# Reading the interface between a minibinder and a peroxiredoxin

The starting design is a 65-residue helical minibinder aimed at a thioredoxin-dependent peroxiredoxin from Verrucomicrobiota.

Target sequence: MIKLISPLLALAASLSWTNLAALEVGDKVPEFKALDEKGKTWSSKSFHGKKLLLIYFYPAAMTGGCTKQACAFRDDQAKWKSNNVEVVGISGDQPENLALFKEAENLTFTLLADPQGKVAKSFGVPAGKGGSIDRFVQGEKFTLNRGVTTKRWTFLVSKEGKLIYKNDKVQAARDSSNVLDFLKKTGNP

Starting binder: SNAISILRYLFYRALRRQNGRAISSEDLQRLRRMYRSLRARMSPEERPEFDARFARMMRRLLAAA

Modelled complex:
Amino acid sequence: MIKLISPLLALAASLSWTNLAALEVGDKVPEFKALDEKGKTWSSKSFHGKKLLLIYFYPAAMTGGCTKQACAFRDDQAKWKSNNVEVVGISGDQPENLALFKEAENLTFTLLADPQGKVAKSFGVPAGKGGSIDRFVQGEKFTLNRGVTTKRWTFLVSKEGKLIYKNDKVQAARDSSNVLDFLKKTGNP
Amino acid sequence: SNAISILRYLFYRALRRQNGRAISSEDLQRLRRMYRSLRARMSPEERPEFDARFARMMRRLLAAA
């Protein structure tokens, strides 16, 4: 009996290495579109050949670690400008949650809504279930709905659209300085 | 939707920053921009009440000057 190995078992074994979509340094980064905090379409393609893109994924707007991370990127705004870097933050929050986050923390860069986790998936960023949480901001209560919660991963993309930096173990308070240290070491490619 | 709560946050922030003076052009502009942005994503049915709330907020802010 020569037919003892099932094609289904061979197919299942092939699928068991499902780290397939993970981006690595040197890969071409997928182009994408998302709504910004104003509900306007933002496109990564607009920056091709023009600026480096710093794309950071974070679990949830208006939370402690995510706020520290965003404020550090804000505080480094002059350095991003001088290095010709466009900073965008991405979460599973709705645009209005991001609008609130940007206003409440006086953020200086674009926030992108990924409530279905489509951008996270295209970057290979793990995403968990979303949900609803209550937050109080200066006495006002907000019910924050988000479609997914992503891991905290940070990517830097060259003007040519290739991945040049990946951190999948981001420490929120150190993220901004870690990317700046990378740019200093490599001479801002 | 958090639209009304977001306007209230910006309105009370503007009131606190006024501290007995006229509203700053920056705070007024931020409030107006947020109103337009939130309104653009609303259904036609929701807009009349939202517009009325914004108009009352604006009257209170401008009257304090």

All structures and binding outcomes here are predictions from modeled interfaces, not measurements.

The binder's first helix lies across a target helix bearing Glu96, Leu100 and Glu103 and the neighboring strands bearing Val137, Glu140 and Phe142. Binder Ile6 and Tyr9 cover the nonpolar patch between them, while Arg8 and Arg13 pair with glutamates on either side. The second helix reaches toward the target's Lys38, Gly39 and Pro95.

Each variant mutates the best binder so far, called the template.

## 1. Ile6Val

As a variant of the starting design, Ile6Val is predicted to be a much weaker binder. Ile6 packs against the target's Glu96, Leu100 and Phe142, whereas the valine variant finds no reliable pose. Valine is only one carbon smaller, but that may leave this nonpolar patch underfilled. Ile6 stays.

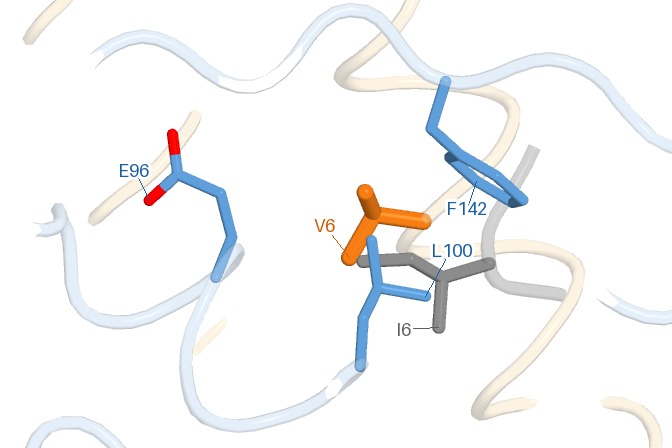
Ile6Val beside target Glu96, Leu100 and Phe142, with the old side chain in gray, the new one in orange and target residues in blue. The close-ups each come from a single predicted structure, whose polar contacts are dashed; only those that persist from model to model count as bonds in the text.

## 2. Ser5Lys

The Ser5Lys variant binds more strongly than the template in the model. Serine touches only the target's Phe142. Lysine keeps that contact, lies against Glu140 and hydrogen-bonds to the backbone of Lys141. Its reach along the strand probably outweighs some packing lost by binder Arg8 and Tyr9. This becomes the template.

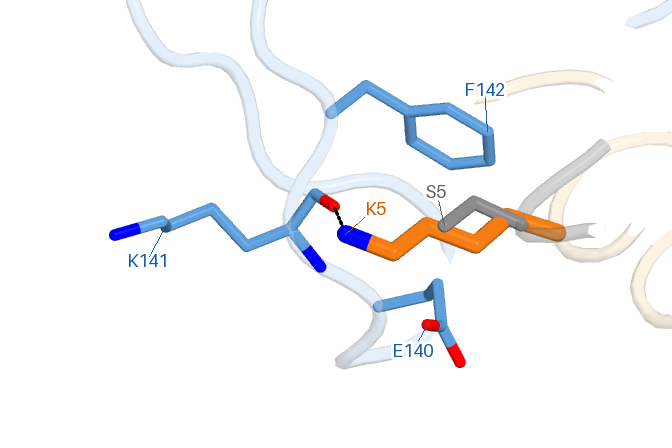
Ser5Lys with target Glu140, Lys141 and Phe142.

## 3. Arg8Gln

On Arg8Gln, predicted binding is essentially unaffected. Arginine forms a salt bridge with the target's Glu140, and glutamine makes no lasting contact. The ion pair seems to contribute little, as is common where water competes for the charges. The template keeps Arg8.

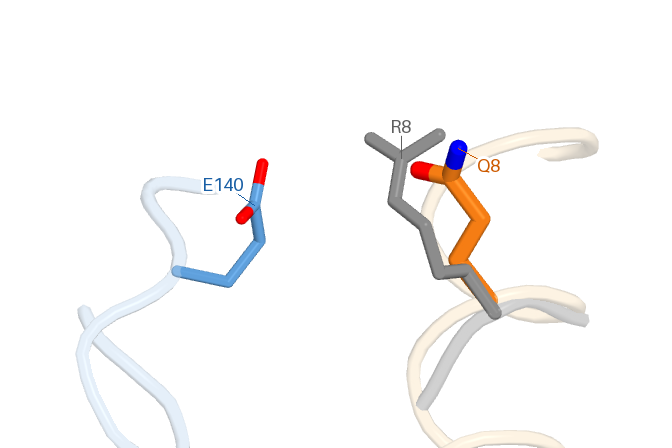
Arg8Gln with target Glu140.

## 4. Leu10Phe

With Leu10Phe, the binder is expected to bind more tightly. Leucine meets only the target's Glu103, while the ring also covers Ala99 and Leu100. The pose shifts, and binder Tyr9 regains the target's Leu100 and Phe142, although Arg13 loses a hydrogen bond to the target backbone. Broader nonpolar coverage is the likely benefit, and Phe10 is carried forward.

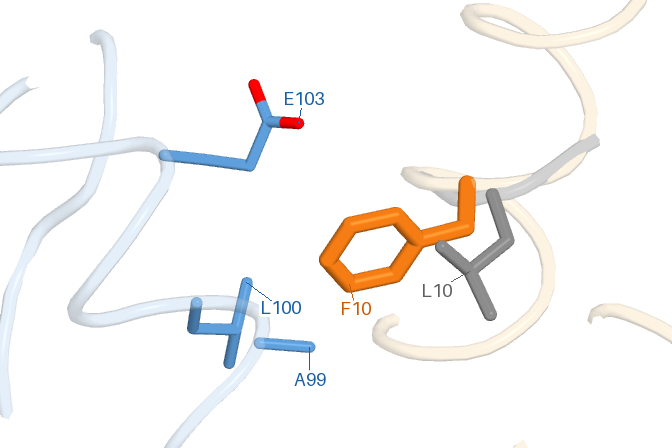
Leu10Phe with target Ala99, Leu100 and Glu103, the old binder overlaid on the new pose.

## 5. Tyr9Phe

Tyr9Phe is predicted to be a stronger binder than the template. Phenylalanine retains tyrosine's contacts with the target's Leu100, Glu103, Val137 and Phe142 and adds Gln138. The hydroxyl has no apparent hydrogen-bond partner on the target, so removing it may avoid the cost of pulling a polar group out of water. Phe9 joins the template.

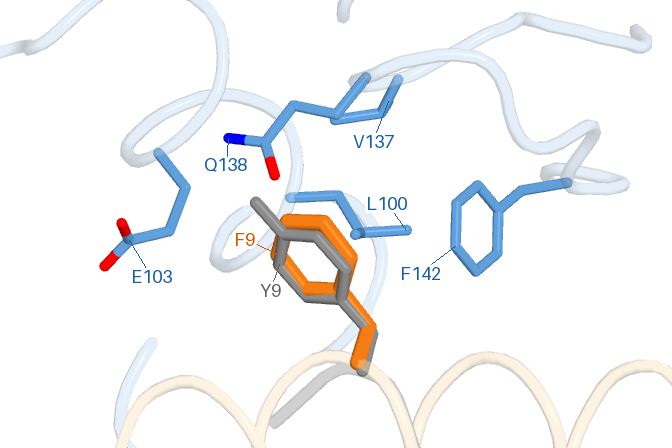
Tyr9Phe among target Leu100, Glu103, Val137, Gln138 and Phe142.

## 6. Arg13Gln

The Arg13Gln variant is computed to bind less strongly. Arginine both packs against the target's Glu103 and forms a salt bridge with it, whereas glutamine offers just a hydrogen bond. In this template, a neutral amide appears to be a poor substitute for a positive charge beside that glutamate. Arg13 stays.

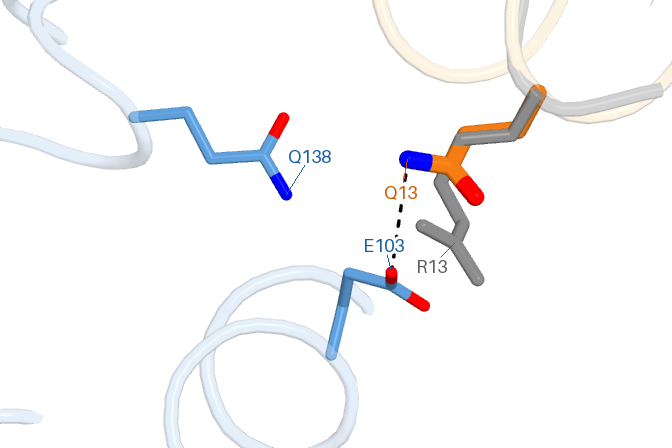
Arg13Gln near target Glu103 and Gln138.

## 7. Ile6Phe

For Ile6Phe, modeled binding is about the same. Isoleucine now touches the target's Glu96 and Phe142, and the ring extends to Leu100 and Leu144 as well. However, binder Ser37 loses its hydrogen bond to target Glu96, which may offset the extra packing. The template is unchanged.

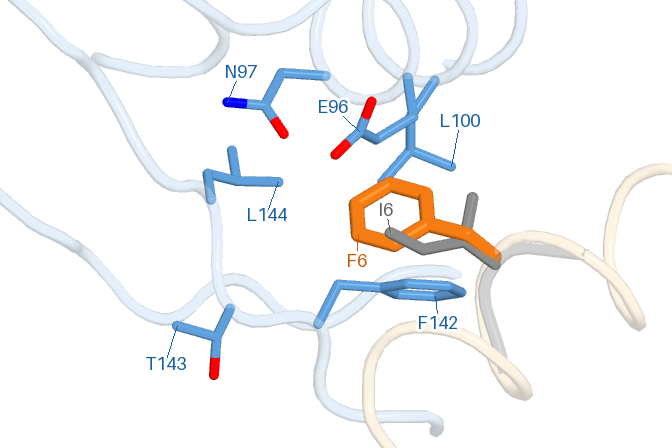
Ile6Phe with target Glu96, Leu100, Phe142 and Leu144.

## 8. Tyr12Arg

With Tyr12Arg, the binder is expected to hold about as tightly as before. Tyrosine has no consistent target contact, and arginine gains a salt bridge to the target's Glu140. As with binder position 8, pairing with this glutamate seems to matter little by itself. Tyr12 remains.

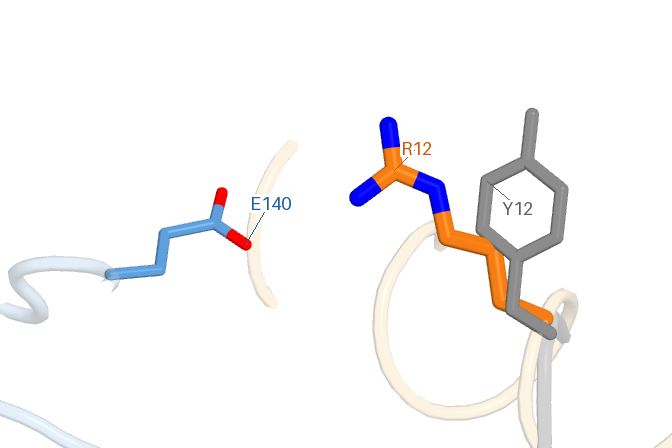
Tyr12Arg with target Glu140.

## 9. Met34His

Met34His is predicted to be a far weaker binder. Methionine, on the second helix, rests against the target's Glu96, while histidine only grazes Glu103. Binder Arg30 and Arg33 lose contacts with target Lys38, despite gains for Phe9 and Arg13 on the first helix. The stiffer, more polar ring probably unseats the second helix. Met34 stays.

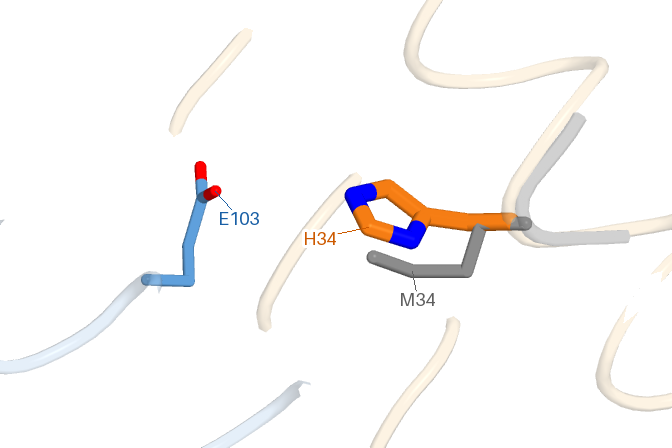
Met34His with target Glu103, the old binder superimposed on the new pose.

## 10. Arg33Gly

The Arg33Gly variant binds much less strongly in the model. Here Arg33 hydrogen-bonds to the backbone of the target's Lys38 and lies along Gly39 and Lys40. Glycine hardly reaches this segment, and binder Met34 and Ser37 both let go of target Glu96. The mutation likely removes an anchor, and glycine may also loosen the helix. Arg33 is retained.

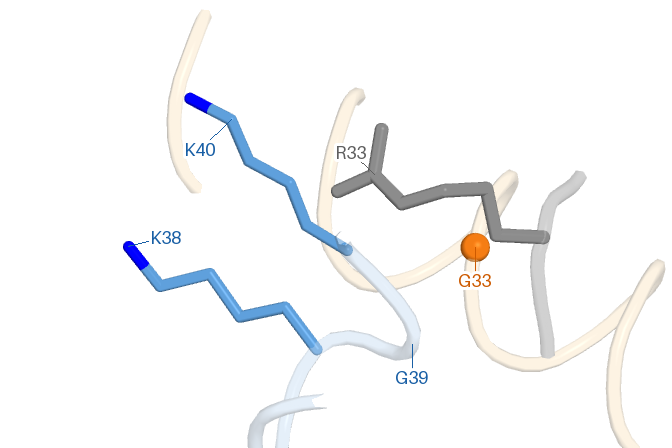
Arg33Gly with target Lys38, Gly39 and Lys40.

## 11. Phe9Trp

With Phe9Trp, predicted binding suffers badly. Tryptophan keeps most of phenylalanine's contacts but loses the target's Gln138, and binder Lys5, Arg30 and Met34 each give up packing. The larger ring may prop the binder away from the surface. Taken with tyrosine, this suggests a site suited to a plain phenyl ring, so Phe9 stays.

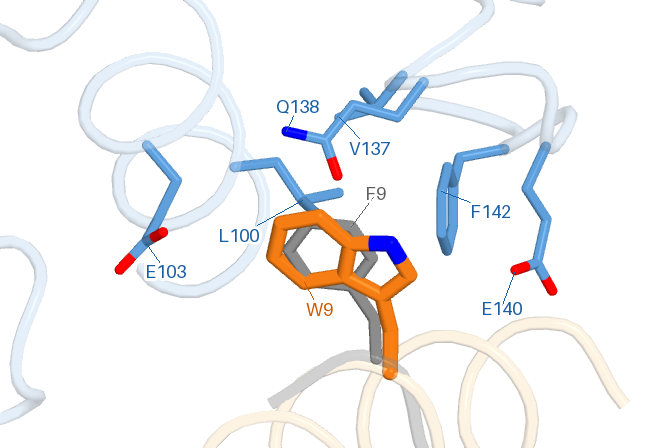
Phe9Trp with target Leu100, Glu103, Val137, Gln138 and Phe142.

## 12. Ile6Arg

With Ile6Arg, the binder is expected to bind far less tightly. Isoleucine's packing on the target's Glu96 and Phe142 gives way to a complex with no dependable pose. Despite the nearby glutamate, burying a charge here is probably costly. The position appears to need a nonpolar side chain larger than valine, and the template keeps Ile6.

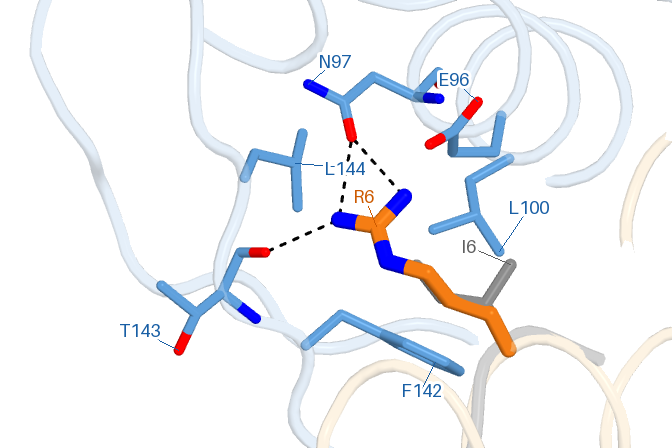
Ile6Arg with target Glu96, Leu100, Phe142 and Leu144.

## 13. Asn2Asp + Phe9Tyr + Glu26Asp + Arg30Pro

Asn2Asp + Phe9Tyr + Glu26Asp + Arg30Pro is predicted to be a much weaker binder, and no convincing pose emerges. In the template, Asn2 hydrogen-bonds to the target's Thr143 backbone and Phe9 covers the nonpolar patch. Arg30 packs on target Lys38, which Glu26 just brushes.

Proline could disrupt the second helix, and Phe9Tyr reverses an earlier gain, but the loss cannot be assigned to any one mutation. None is kept.

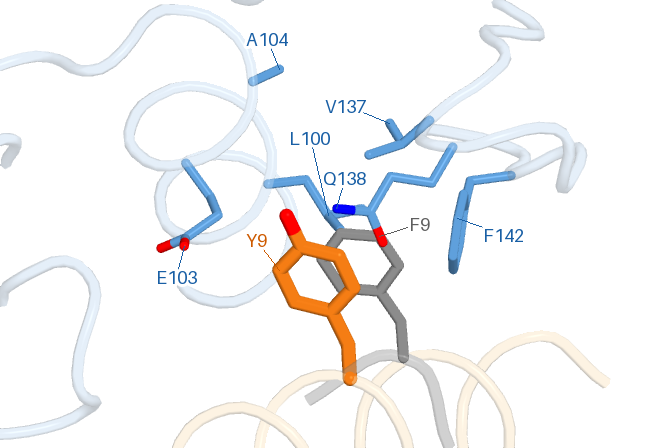
The Phe9Tyr mutation of this variant with target Leu100, Glu103, Val137, Gln138 and Phe142.

## 14. Lys5Arg + Arg13Gln + Arg30Phe + Leu38Met

The Lys5Arg + Arg13Gln + Arg30Phe + Leu38Met variant is computed to bind about as strongly as the template. Arg5 keeps lysine's contacts with the target's Lys141 backbone and Phe142 but leaves Glu140. Gln13 gives up the salt bridge to target Glu103. Phe30 adds target Ala99 to the existing Lys38 contact, and Met38 packs on target Glu96 as leucine does.

Arg13Gln alone is unfavorable in this template, so the others may be compensating. The template stands.

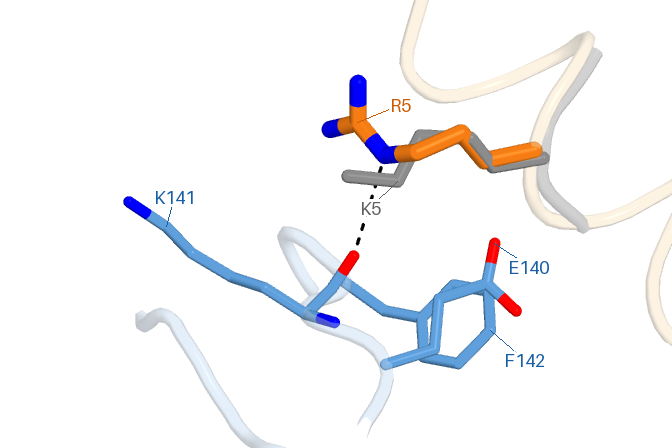
The Lys5Arg mutation of this variant with target Glu140, Lys141 and Phe142.

## 15. Ile6Phe + Tyr12Arg + Arg30Phe + Leu38Met

With Ile6Phe + Tyr12Arg + Arg30Phe + Leu38Met, predicted binding improves. Phe6 extends packing to the target's Leu100 and Leu144, Arg12 pairs with Glu140, Phe30 reaches Ala99 as well as Lys38, and Met38 maintains the Glu96 contact. Elsewhere, binder Arg16 gains a salt bridge to target Glu103, Phe10 trades target Leu100 for Glu96, and Ser37 loses its hydrogen bond.

Ile6Phe and Tyr12Arg are each neutral alone, and the other two are never isolated, so the credit belongs to the combination. All four enter the template.

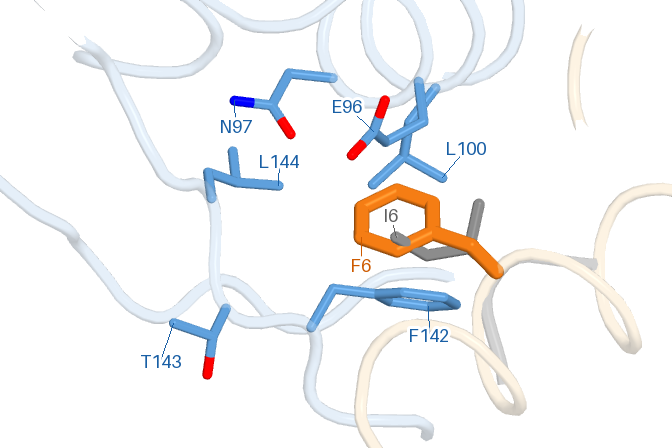
The Ile6Phe mutation of this variant with target Glu96, Leu100, Phe142 and Leu144.

## 16. Arg13Gln

With Arg13Gln in the new template, the binder is expected to bind about as tightly. Glutamine loses the salt bridge to the target's Glu103 but still packs there and hydrogen-bonds to Gln138. Binder Arg17 also replaces Arg16 as a partner for that glutamate. This neighboring charge may explain why a mutation unfavorable in variant 6 is tolerated here. Arg13 stays.

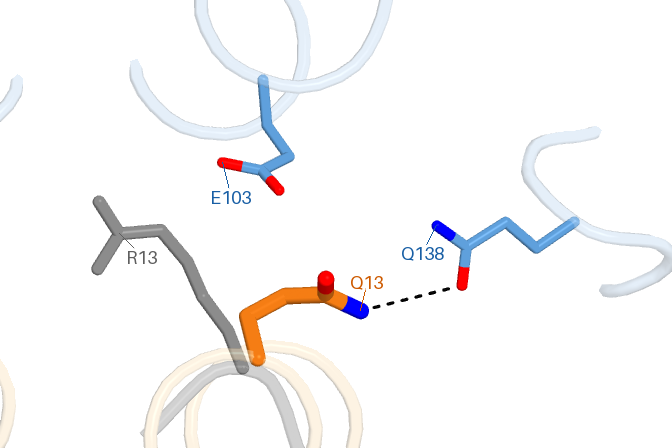
Arg13Gln in the updated template, with target Glu103 and Gln138.

## What this target favors

The best design is variant 15, carrying Ser5Lys + Ile6Phe + Tyr9Phe + Leu10Phe + Tyr12Arg + Arg30Phe + Leu38Met. It has a confidently modeled interface and is predicted to bind far better than the start.

Final binder: SNAIKFLRFFFRRALRRQNGRAISSEDLQFLRRMYRSMRARMSPEERPEFDARFARMMRRLLAAA

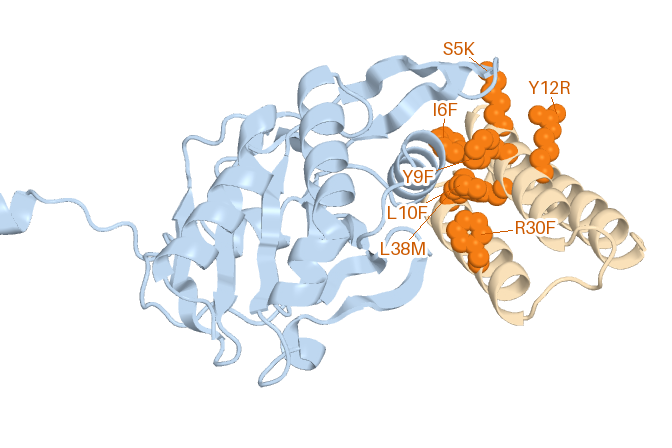
The final complex, with the target in pale blue, the binder in pale orange and side chains that differ from the start as orange spheres.

The predictions favor close nonpolar packing from binder positions 6, 9 and 10 around the target's Ala99, Leu100, Val137 and Phe142. Position 6 accepts isoleucine or phenylalanine, position 9 prefers phenylalanine to tyrosine or tryptophan, and position 10 prefers it to leucine.

At the edges, they favor binder Lys5 reaching the target's Lys141 backbone and a positive charge near target Glu103, from Arg13 or perhaps a neighbor. Individual salt bridges to target Glu140 appear optional. On the second helix, Arg33 and Met34 are worth preserving, while Phe30 and Met38 are supported only as part of a set.

The models argue against valine or arginine at binder position 6, extra bulk or a hydroxyl at 9, glycine at 33 and histidine at 34. Proline at 30 is suspect too, although it appears only alongside other mutations.